Substitutions at the interface of a nanobody and a CAP domain-containing protein

The target was a CAP domain-containing protein from Flavobacteriaceae, and the sequence below may be one domain of it.

Target sequence: MRRSLHAILWAICLFVAVSCTKEATDDSVIPVALNAVEVEQELLQIVNEHRISLGSEPLQFNALAYDYANLHNDYMIAKGTISHDNFSSRASKIAAETDAKEIAENVAMDYPDAFEAFQGWLESPNHKGTMEADYTNTAISVKKSTDGTLFYTQIFFK

Starting nanobody (VHH), 118 residues: QVQLVESGGGLVQAGGSLRLSCAASRSLKNAIENGWYRQAPGKQRELVADILDDGILNYADSVKGRFTIARDNAKNTAYLQMNSLKPEDTAVYYCNALPSPGQRKMLWGQGTQVTVSS

Folding the sequences together gives this model.
Amino acid sequence: MRRSLHAILWAICLFVAVSCTKEATDDSVIPVALNAVEVEQELLQIVNEHRISLGSEPLQFNALAYDYANLHNDYMIAKGTISHDNFSSRASKIAAETDAKEIAENVAMDYPDAFEAFQGWLESPNHKGTMEADYTNTAISVKKSTDGTLFYTQIFFK
Amino acid sequence: QVQLVESGGGLVQAGGSLRLSCAASRSLKNAIENGWYRQAPGKQRELVADILDDGILNYADSVKGRFTIARDNAKNTAYLQMNSLKPEDTAVYYCNALPSPGQRKMLWGQGTQVTVSS
């Protein structure tokens, strides 16, 4: 009886799976923030009543500006804070489609209603100046995030 | 009220040059951005060149080496020098400005037609 010892050579370590490149499940279903339409309409009324009290013309609603205001609120909600990011892009697209010569924008968040948002803008010299300036067209978007926070974007142009 | 007025457009043969001017009714030396855009019929308005508030110059790839943007604060005027013009440069050219860092506002001129014949 001969016992032959064969040395077993080292098994090659196969890297079966090193990359957990798949992070958490990609959830393509993200809740879309809902418009607070009554707040939008009330805020436009308040802004226009303020303008009329100064002897200015009321601003006219514009549906294109409303689309861009909605998109910007979606951006800010996803970001979790107010921002003027991408303003040059929004303004250039509005100008191209409307031939507007001047575009401006006010943003806010975390006001419970239209009156308090208006007062917040009125107390800010730059936002006040924009609401009172010689514009002809506007749109106001107000969207509620999943935690109930209201986000506000008003676009102005002439 | 600040107004921007473009001038210097016109008809030119391919390979020619034009200089566009954008005159402001008041100083733009504190502007955070000055730019030139163009819009061909049925197309979106596109950036051609700009000067950012840090002095960085940007050009569209299609105009690099042919176009030069400059600003003359003493004259309240921005310029676009356009050399080696091509038929695809045909558009209405618009100047713009973002006049202040404290206010999110953009101003536009009325536009000037540039037509490049082949």
């Amino acid at each position: 009886m001969r016992r032959s010892l064969h040395a077993i050579l080292w098994a090659i370590c196969l890297f079966v799976a090193v990359s957990c490149t798949k992070e958490a499940t990609d959830d393509s279903v993200i809740p879309v923030a809902l418009n607070a339409v009554e707040v939008e309409q009330e805020l436009l009324q308040i802004v226009n009543e303020h303008r009329i009290s100064l002897g200015s013309e009321p601003l006219q609603f514009n549906a294109l500006a409303y689309d861009y205001a909605n998109l910007h609120n979606d951006y800010m909600i996803a970001k979790g804070t107010i921002s003027h990011d991408n303003f040059s892009s929004r303004a250039s697209k509005i100008a191209a489609e409307t031939d507007a010569k001047e575009i401006a924008e006010n943003v806010a968040m975390d006001y419970p209603d239209a009156f308090e948002a208006f007062q917040g803008w009125l107390e800010s010299p730059n936002h006040k100046g924009t609401m009172e300036a010689d514009y002809t067209n506007t749109a106001i978007s107000v969207k509620k995030s999943t935690d109930g926070t209201l986000f506000y974007t008003q676009i102005f142009f002439k | 009220q600040v107004q921007l007025v473009e001038s210097g457009g016109g008809l030119v043969q391919a390979g020619g040059s034009l200089r566009l001017s954008c005159a402001a009714s008041r100083s733009l030396k504190n502007a955070i951005e000055n730019g030139w855009y163009r819009q061909a019929p049925g197309k979106q308005r596109e950036l051609v060149a700009d000067i950012l508030d840090d002095g960085i110059l940007n050009y569209a790839d299609s105009v690099k080496g042919r176009f030069t943007i400059a600003r003359d604060n003493a004259k309240n005027t921005a310029y676009l020098q356009m050399n080696s013009l091509k038929p695809e440069d045909t558009a209405v050219y618009y100047c713009n400005a973002l006049p202040s860092p404290g206010q999110r506002k953009m101003l536009w001129g009325q536009g000037t037609q540039v037509t490049v014949s082949s």

Residues were numbered sequentially along each chain, not by an antibody scheme. Structures and binding effects alike were computed from models, and none has been measured.

The modelled site on the target combined a helical surface (Phe87, Ser88, Ala91, Ser92, Ala95, Ala96), a strand edge running from Lys101 to Glu105, and a second helical patch around Asn126 and Thr130. His84 sat in a loop beside Phe87. The nanobody covered this site mainly with CDR3. Its Met106 filled the greasy patch of Phe87, Ser88 and Ala91, while its Arg104 lay on His84 and Phe87. The backbones of binder residues 104, 106 and 108 paired with the target strand at Glu105, Ile103 and Lys101. Binder Lys105 formed a salt bridge with target Glu102, which Leu107 also touched. From the framework, Tyr37, Arg45 and Trp108 covered Ser92, Ala95 and Ala96. Each variant below was compared with the template, meaning the best design up to that point.

1. The first variant carried two CDR3 substitutions, p.Arg104Asn and p.Leu107Gln. Predicted binding was weaker, and the template stayed as it was. In the template, Arg104 covered target His84 and Phe87 and Leu107 rested on Glu102. The variant gave no reliable modelled pose, so its new contacts could not be read. Asn is much shorter than Arg and may have covered less of the aromatic pair, but the two changes could not be separated.

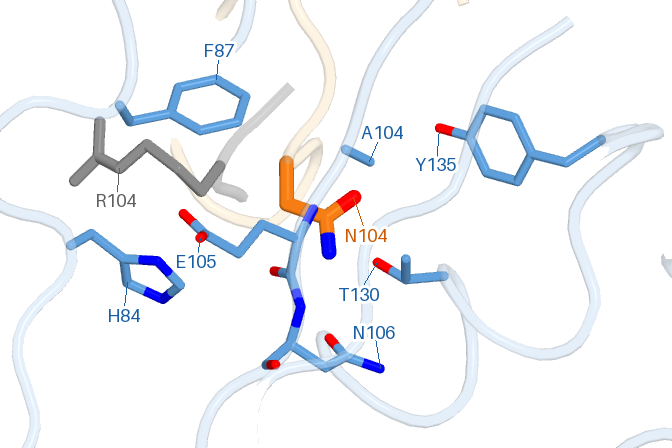
Close-up of p.Arg104Asn laid onto the earlier design's pose, with the old side chain gray, the new one orange and target residues, including His84, Phe87 and Glu105, blue. Each close-up shows one of several predicted models, with close polar atoms joined by dashes; some don't hold up in repeat predictions, and the text doesn't count them.

2. The next variant joined p.Glu33Tyr in CDR1 to p.Leu107Tyr in CDR3. Predicted binding was weaker, so neither substitution was kept. Glu33 had made only marginal contact with target Ser88, and Leu107 had sat against Glu102. Again the model offered no dependable pose. Tyr is far bulkier than Leu and may have been hard to fit at 107, though the share of each substitution remained unknown.

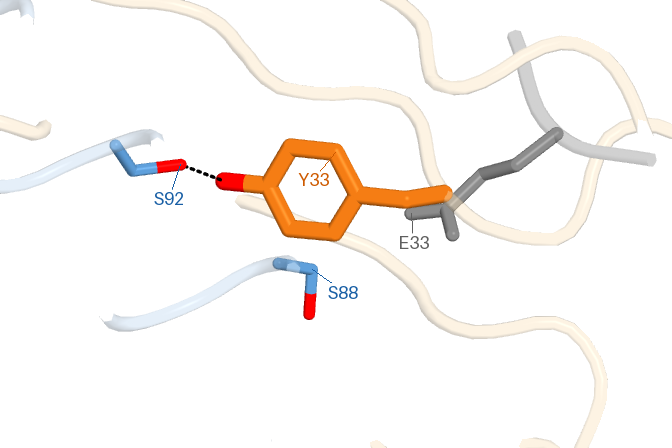
Close-up of p.Glu33Tyr, with target Ser88 and Ser92 drawn.

3. Two conservative CDR3 substitutions followed, p.Arg104Lys and p.Leu107Ile. Predicted binding was essentially unchanged, and the template was retained. Lys104 still covered target His84 and Phe87 and kept the backbone pairing with Glu105, while Ile107 still rested on Glu102. The likely reason is that charge at 104 and greasy character at 107 were both preserved.

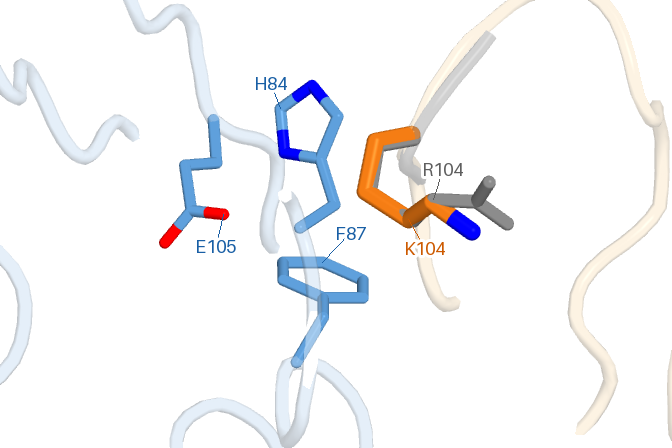
Close-up of p.Arg104Lys, with target His84, Phe87 and Glu105 drawn.

4. This variant combined p.Gly102Leu and p.Lys105Ile, both in CDR3. Predicted binding was much stronger, and the pair became part of the template. Gly102 had given a backbone hydrogen bond to target Asn126, whereas Leu102 was modelled only grazing that residue. Lys105 had held a salt bridge with Glu102; Ile105 kept the packing but not the charge pairing. These contacts do not explain so large a gain, and the two substitutions had not been tested apart.

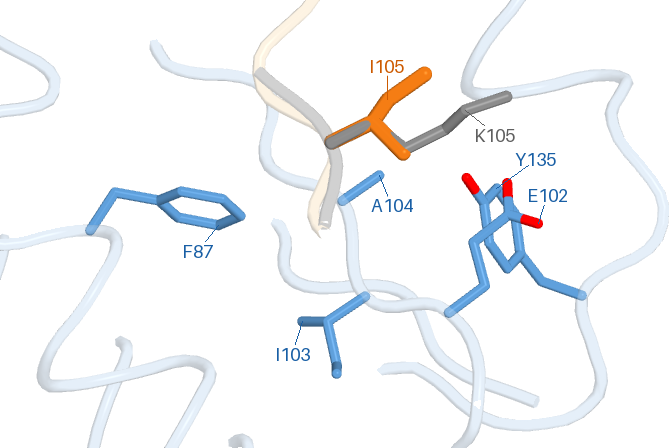
Close-up of p.Lys105Ile, with target Phe87, Glu102, Ile103, Ala104 and Tyr135 drawn.

5. A single CDR3 substitution, p.Gln103Ser, was made next. Predicted binding was weaker, and Gln103 stayed in the template. The Gln side chain had hydrogen-bonded to the backbone of target Asn126 and to Thr130, while also packing on Asn126. Ser103 kept only the packing. Ser is polar too, but its shorter side chain probably could not replace the reach of Gln.

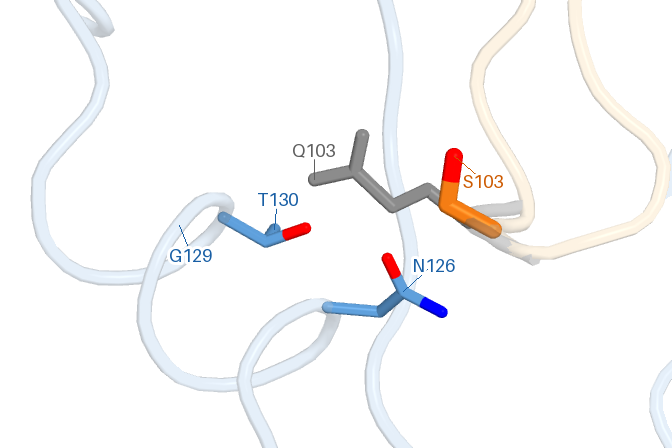
Close-up of p.Gln103Ser, with target Asn126, Gly129 and Thr130 drawn.

6. Then came p.Met106Phe, in the middle of the CDR3 contact. Predicted binding was much weaker, and Met106 was kept. Met106 had packed on target Phe87, Ser88 and Ala91 and paired through its backbone with Ile103. With Phe, no trustworthy pose was obtained. Both side chains are greasy, so the loss may reflect shape: a rigid ring may not fit where flexible Met did.

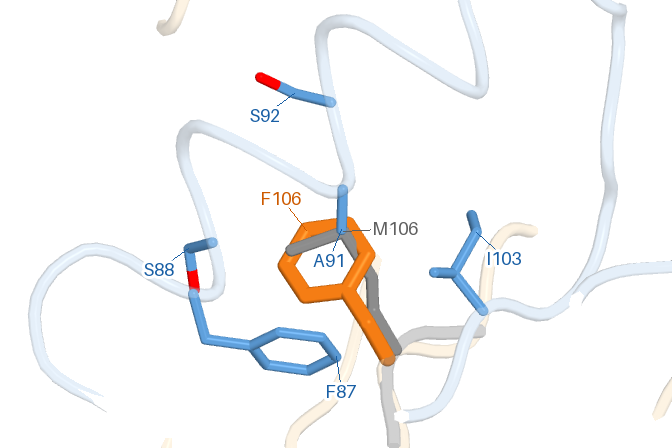
Close-up of p.Met106Phe, with target Phe87, Ser88, Ala91, Ser92 and Ile103 drawn.

7. The following variant paired p.Leu102Ile with p.Arg104His. Predicted binding was about level with the template, which was left unaltered. Ile102 packed on target Asn126, where Leu102 had made only slight contact. His104 retained the contacts of Arg104 with His84 and Phe87, along with the backbone pairing to Glu105. Largely preserved contacts agree with the flat outcome, though opposing effects could have cancelled.

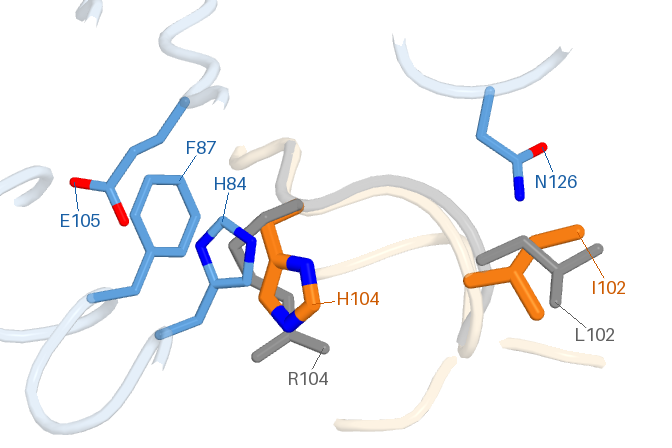
Close-up of p.Arg104His and p.Leu102Ile, with target His84, Phe87, Glu105 and Asn126 drawn.

8. Here p.Arg104Leu was combined with p.Ile105Thr. Predicted binding was much weaker, and both positions reverted. Leu104 still touched target His84 and Phe87, but the backbone pairing with Glu105 was gone, as was the hydrogen bond from Gln103 to the backbone of Asn126. Thr105 kept Glu102 and added Ala104, and framework Gln39 gained packing on Ala96. The lost hydrogen bonds probably outweighed these additions, but the model could not assign blame to either substitution.

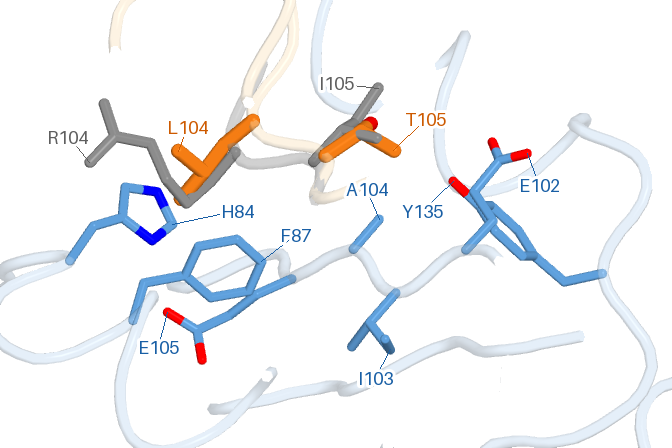
Close-up of p.Arg104Leu and p.Ile105Thr, with target His84, Phe87, Glu102, Ile103, Ala104, Glu105 and Tyr135 drawn.

9. The same two positions were changed again, to p.Arg104Trp and p.Ile105Lys. Predicted binding was weaker, and the template did not change. Trp104 kept both the packing on target His84 and Phe87 and the backbone pairing with Glu105. Lys105 restored the salt bridge with Glu102 and also touched Ala104, while Gln39 packed on Ala96. No contact was lost, so the list does not explain the decline. It did show that a regained salt bridge was no guarantee of a better prediction.

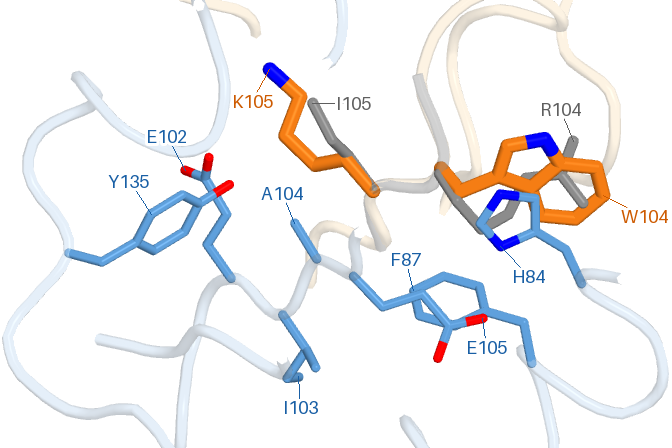
Close-up of p.Arg104Trp and p.Ile105Lys, with target His84, Phe87, Glu102, Ile103, Ala104, Glu105 and Tyr135 drawn.

10. This variant had one substitution, p.Arg104Tyr. Predicted binding was stronger, and Tyr104 entered the template. It covered the same target residues as Arg104, His84 and Phe87, and kept the backbone pairing with Glu105. An aromatic ring probably suited these two aromatic neighbours better than a charged chain. Gln39 also gained packing on Ala96 and a hydrogen bond to its backbone, which may have helped.

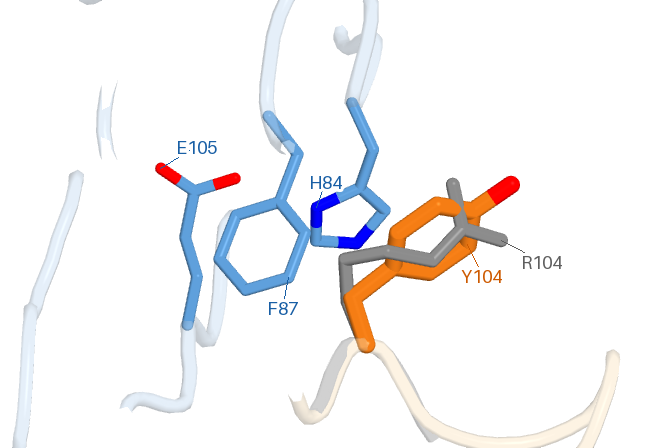
Close-up of p.Arg104Tyr, with target His84, Phe87 and Glu105 drawn.

11. At the start of CDR3, p.Leu98Tyr was tried. Predicted binding was much weaker, and Leu98 remained. Leu98 had packed on target Phe87; Tyr98 touched both Phe87 and Ser88, and Ile105 gained contact with Ala104. Against that, Glu33 lost its hydrogen bond to Ser88 and Gln39 lost its own to the backbone of Ala96. The larger, polar Tyr may have disturbed its surroundings more than its extra contact repaid.

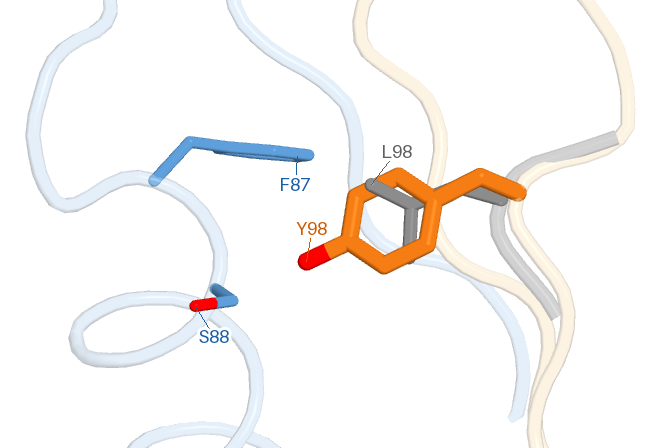
Close-up of p.Leu98Tyr, the old binder laid onto the new pose, with target Phe87 and Ser88 drawn.

12. With Tyr104 now in place, p.Gln103Ser was examined a second time. Predicted binding was weaker, and Gln103 was again retained. Ser103 made a hydrogen bond to target Asn126 but none to Thr130, whereas Gln103 had reached both. The hydrogen bond from Gln39 to the backbone of Ala96 also disappeared. The repeated result fits the idea that Ser is too short here.

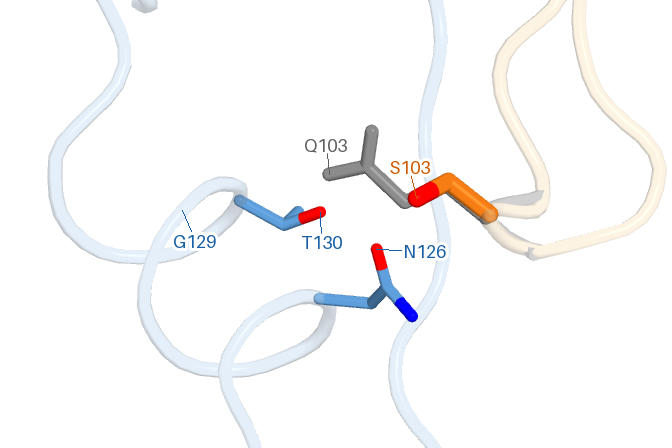
Close-up of p.Gln103Ser in the Tyr104 background, with target Asn126, Gly129 and Thr130 drawn.

13. The same residue was then altered by p.Gln103Lys. Predicted binding was much weaker, and the template kept Gln103. Lys103 still packed on target Asn126 but lost the side-chain hydrogen bonds to the Asn126 backbone and to Thr130. Length alone was evidently not enough; the neutral amide of Gln probably suited this polar spot better than a positive charge.

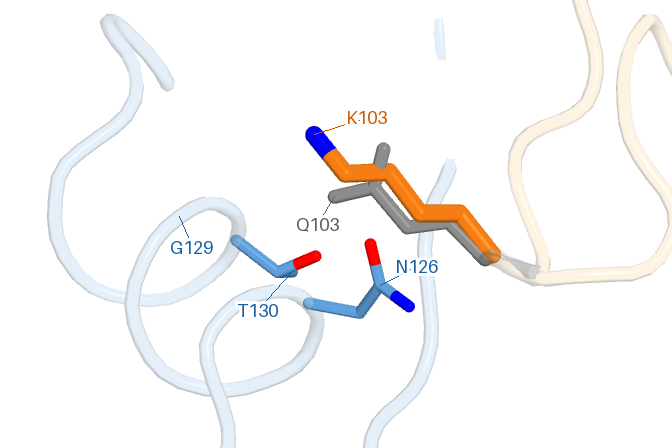
Close-up of p.Gln103Lys, with target Asn126, Gly129 and Thr130 drawn.

14. Position 104 was revisited with p.Tyr104Trp. Predicted binding was stronger, and Trp104 was carried forward. The listed contacts were the same as for Tyr104: packing on target His84 and Phe87, and backbone pairing with Glu105. Trp's larger aromatic surface may account for the gain. This design differed from variant 9 only in having Ile rather than Lys at 105, so beside Trp104 the predictions favoured Ile105 despite the missing salt bridge.

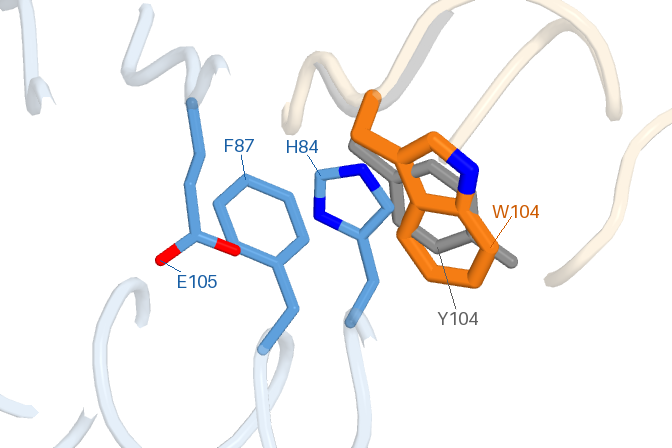
Close-up of p.Tyr104Trp, with target His84, Phe87 and Glu105 drawn.

15. A double variant joined p.Leu102Asp to p.Gln103Ser. Predicted binding was weaker, and neither substitution was adopted. Asp102 kept the backbone hydrogen bond to target Asn126 that Leu102 made in this template. Ser103 hydrogen-bonded to Asn126 but lost Thr130. Ser103 had already weakened predicted binding twice on its own, so it may explain the result, and the effect of Asp102 stayed unresolved.

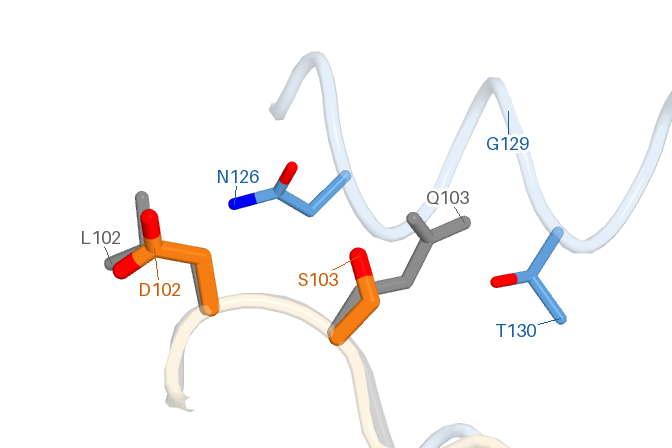
Close-up of p.Gln103Ser and p.Leu102Asp, with target Asn126, Gly129 and Thr130 drawn.

16. The last variant made a small change in CDR1, p.Leu28Ile. Predicted binding was weaker, and Leu28 was kept. Neither side chain had a steady contact with the target, so the interface offers no explanation.

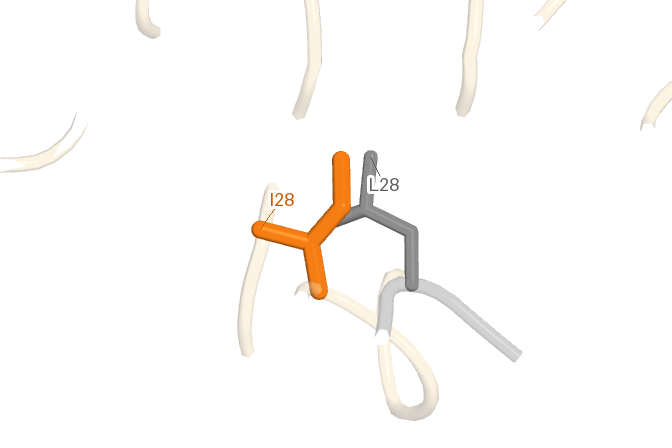
Close-up of p.Leu28Ile, with no target residue near enough to be drawn.

The best design overall was therefore the template from variant 14. It carried p.Gly102Leu, p.Arg104Trp and p.Lys105Ile, and its predicted binding was much stronger than that of the starting nanobody.

Final design: QVQLVESGGGLVQAGGSLRLSCAASRSLKNAIENGWYRQAPGKQRELVADILDDGILNYADSVKGRFTIARDNAKNTAYLQMNSLKPEDTAVYYCNALPSPLQWIMLWGQGTQVTVSS

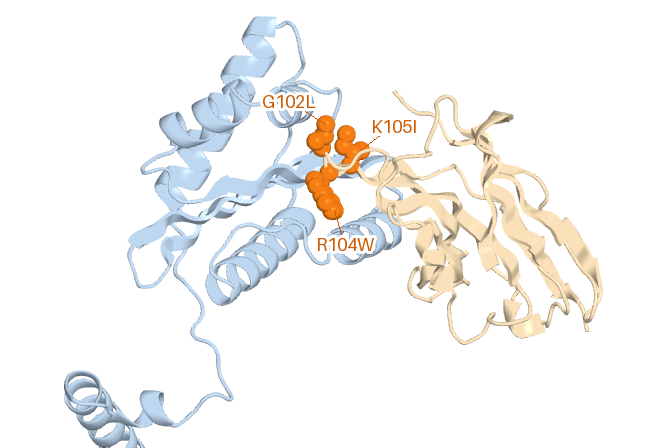
The whole final complex, with the target pale blue, the binder pale orange and the side chains that differ from the start shown as orange spheres.

What this target wanted from a binder, as far as the predictions went, was a CDR3 that paired with its strand edge while placing a suitable side chain over each neighbouring patch. At binder position 104, facing His84 and Phe87, they favoured a large aromatic: Tyr improved on Arg, and Trp on Tyr. Lys and His were roughly neutral in double variants, while Asn and Leu appeared only in weaker ones.

At 103, beside Asn126 and Thr130, Gln was favoured for its neutral, hydrogen-bonding side chain; Ser and Lys both fell short. At 106, over Phe87, Ser88 and Ala91, flexible Met was preferred to Phe. At 98, against Phe87, Leu was preferred to Tyr.

At 105, near Glu102, Ile was favoured over Lys once Trp104 was present, so a salt bridge there was not worth pursuing for its own sake. Thr was seen only in a weaker pair. Leu102 arrived together with Ile105, and its separate value was never isolated. At 107, also near Glu102, Leu or Ile looked acceptable, while Gln and Tyr occurred only in weaker pairs. Framework residues Tyr37, Arg45 and Trp108 contributed contacts but were never varied, so keeping them was the cautious choice.

The predictions advised against shortening or charging position 103, adding bulk at 98 or a ring at 106, and judging a substitution by its number of contacts alone. Even Leu28, away from the target, was not free to change.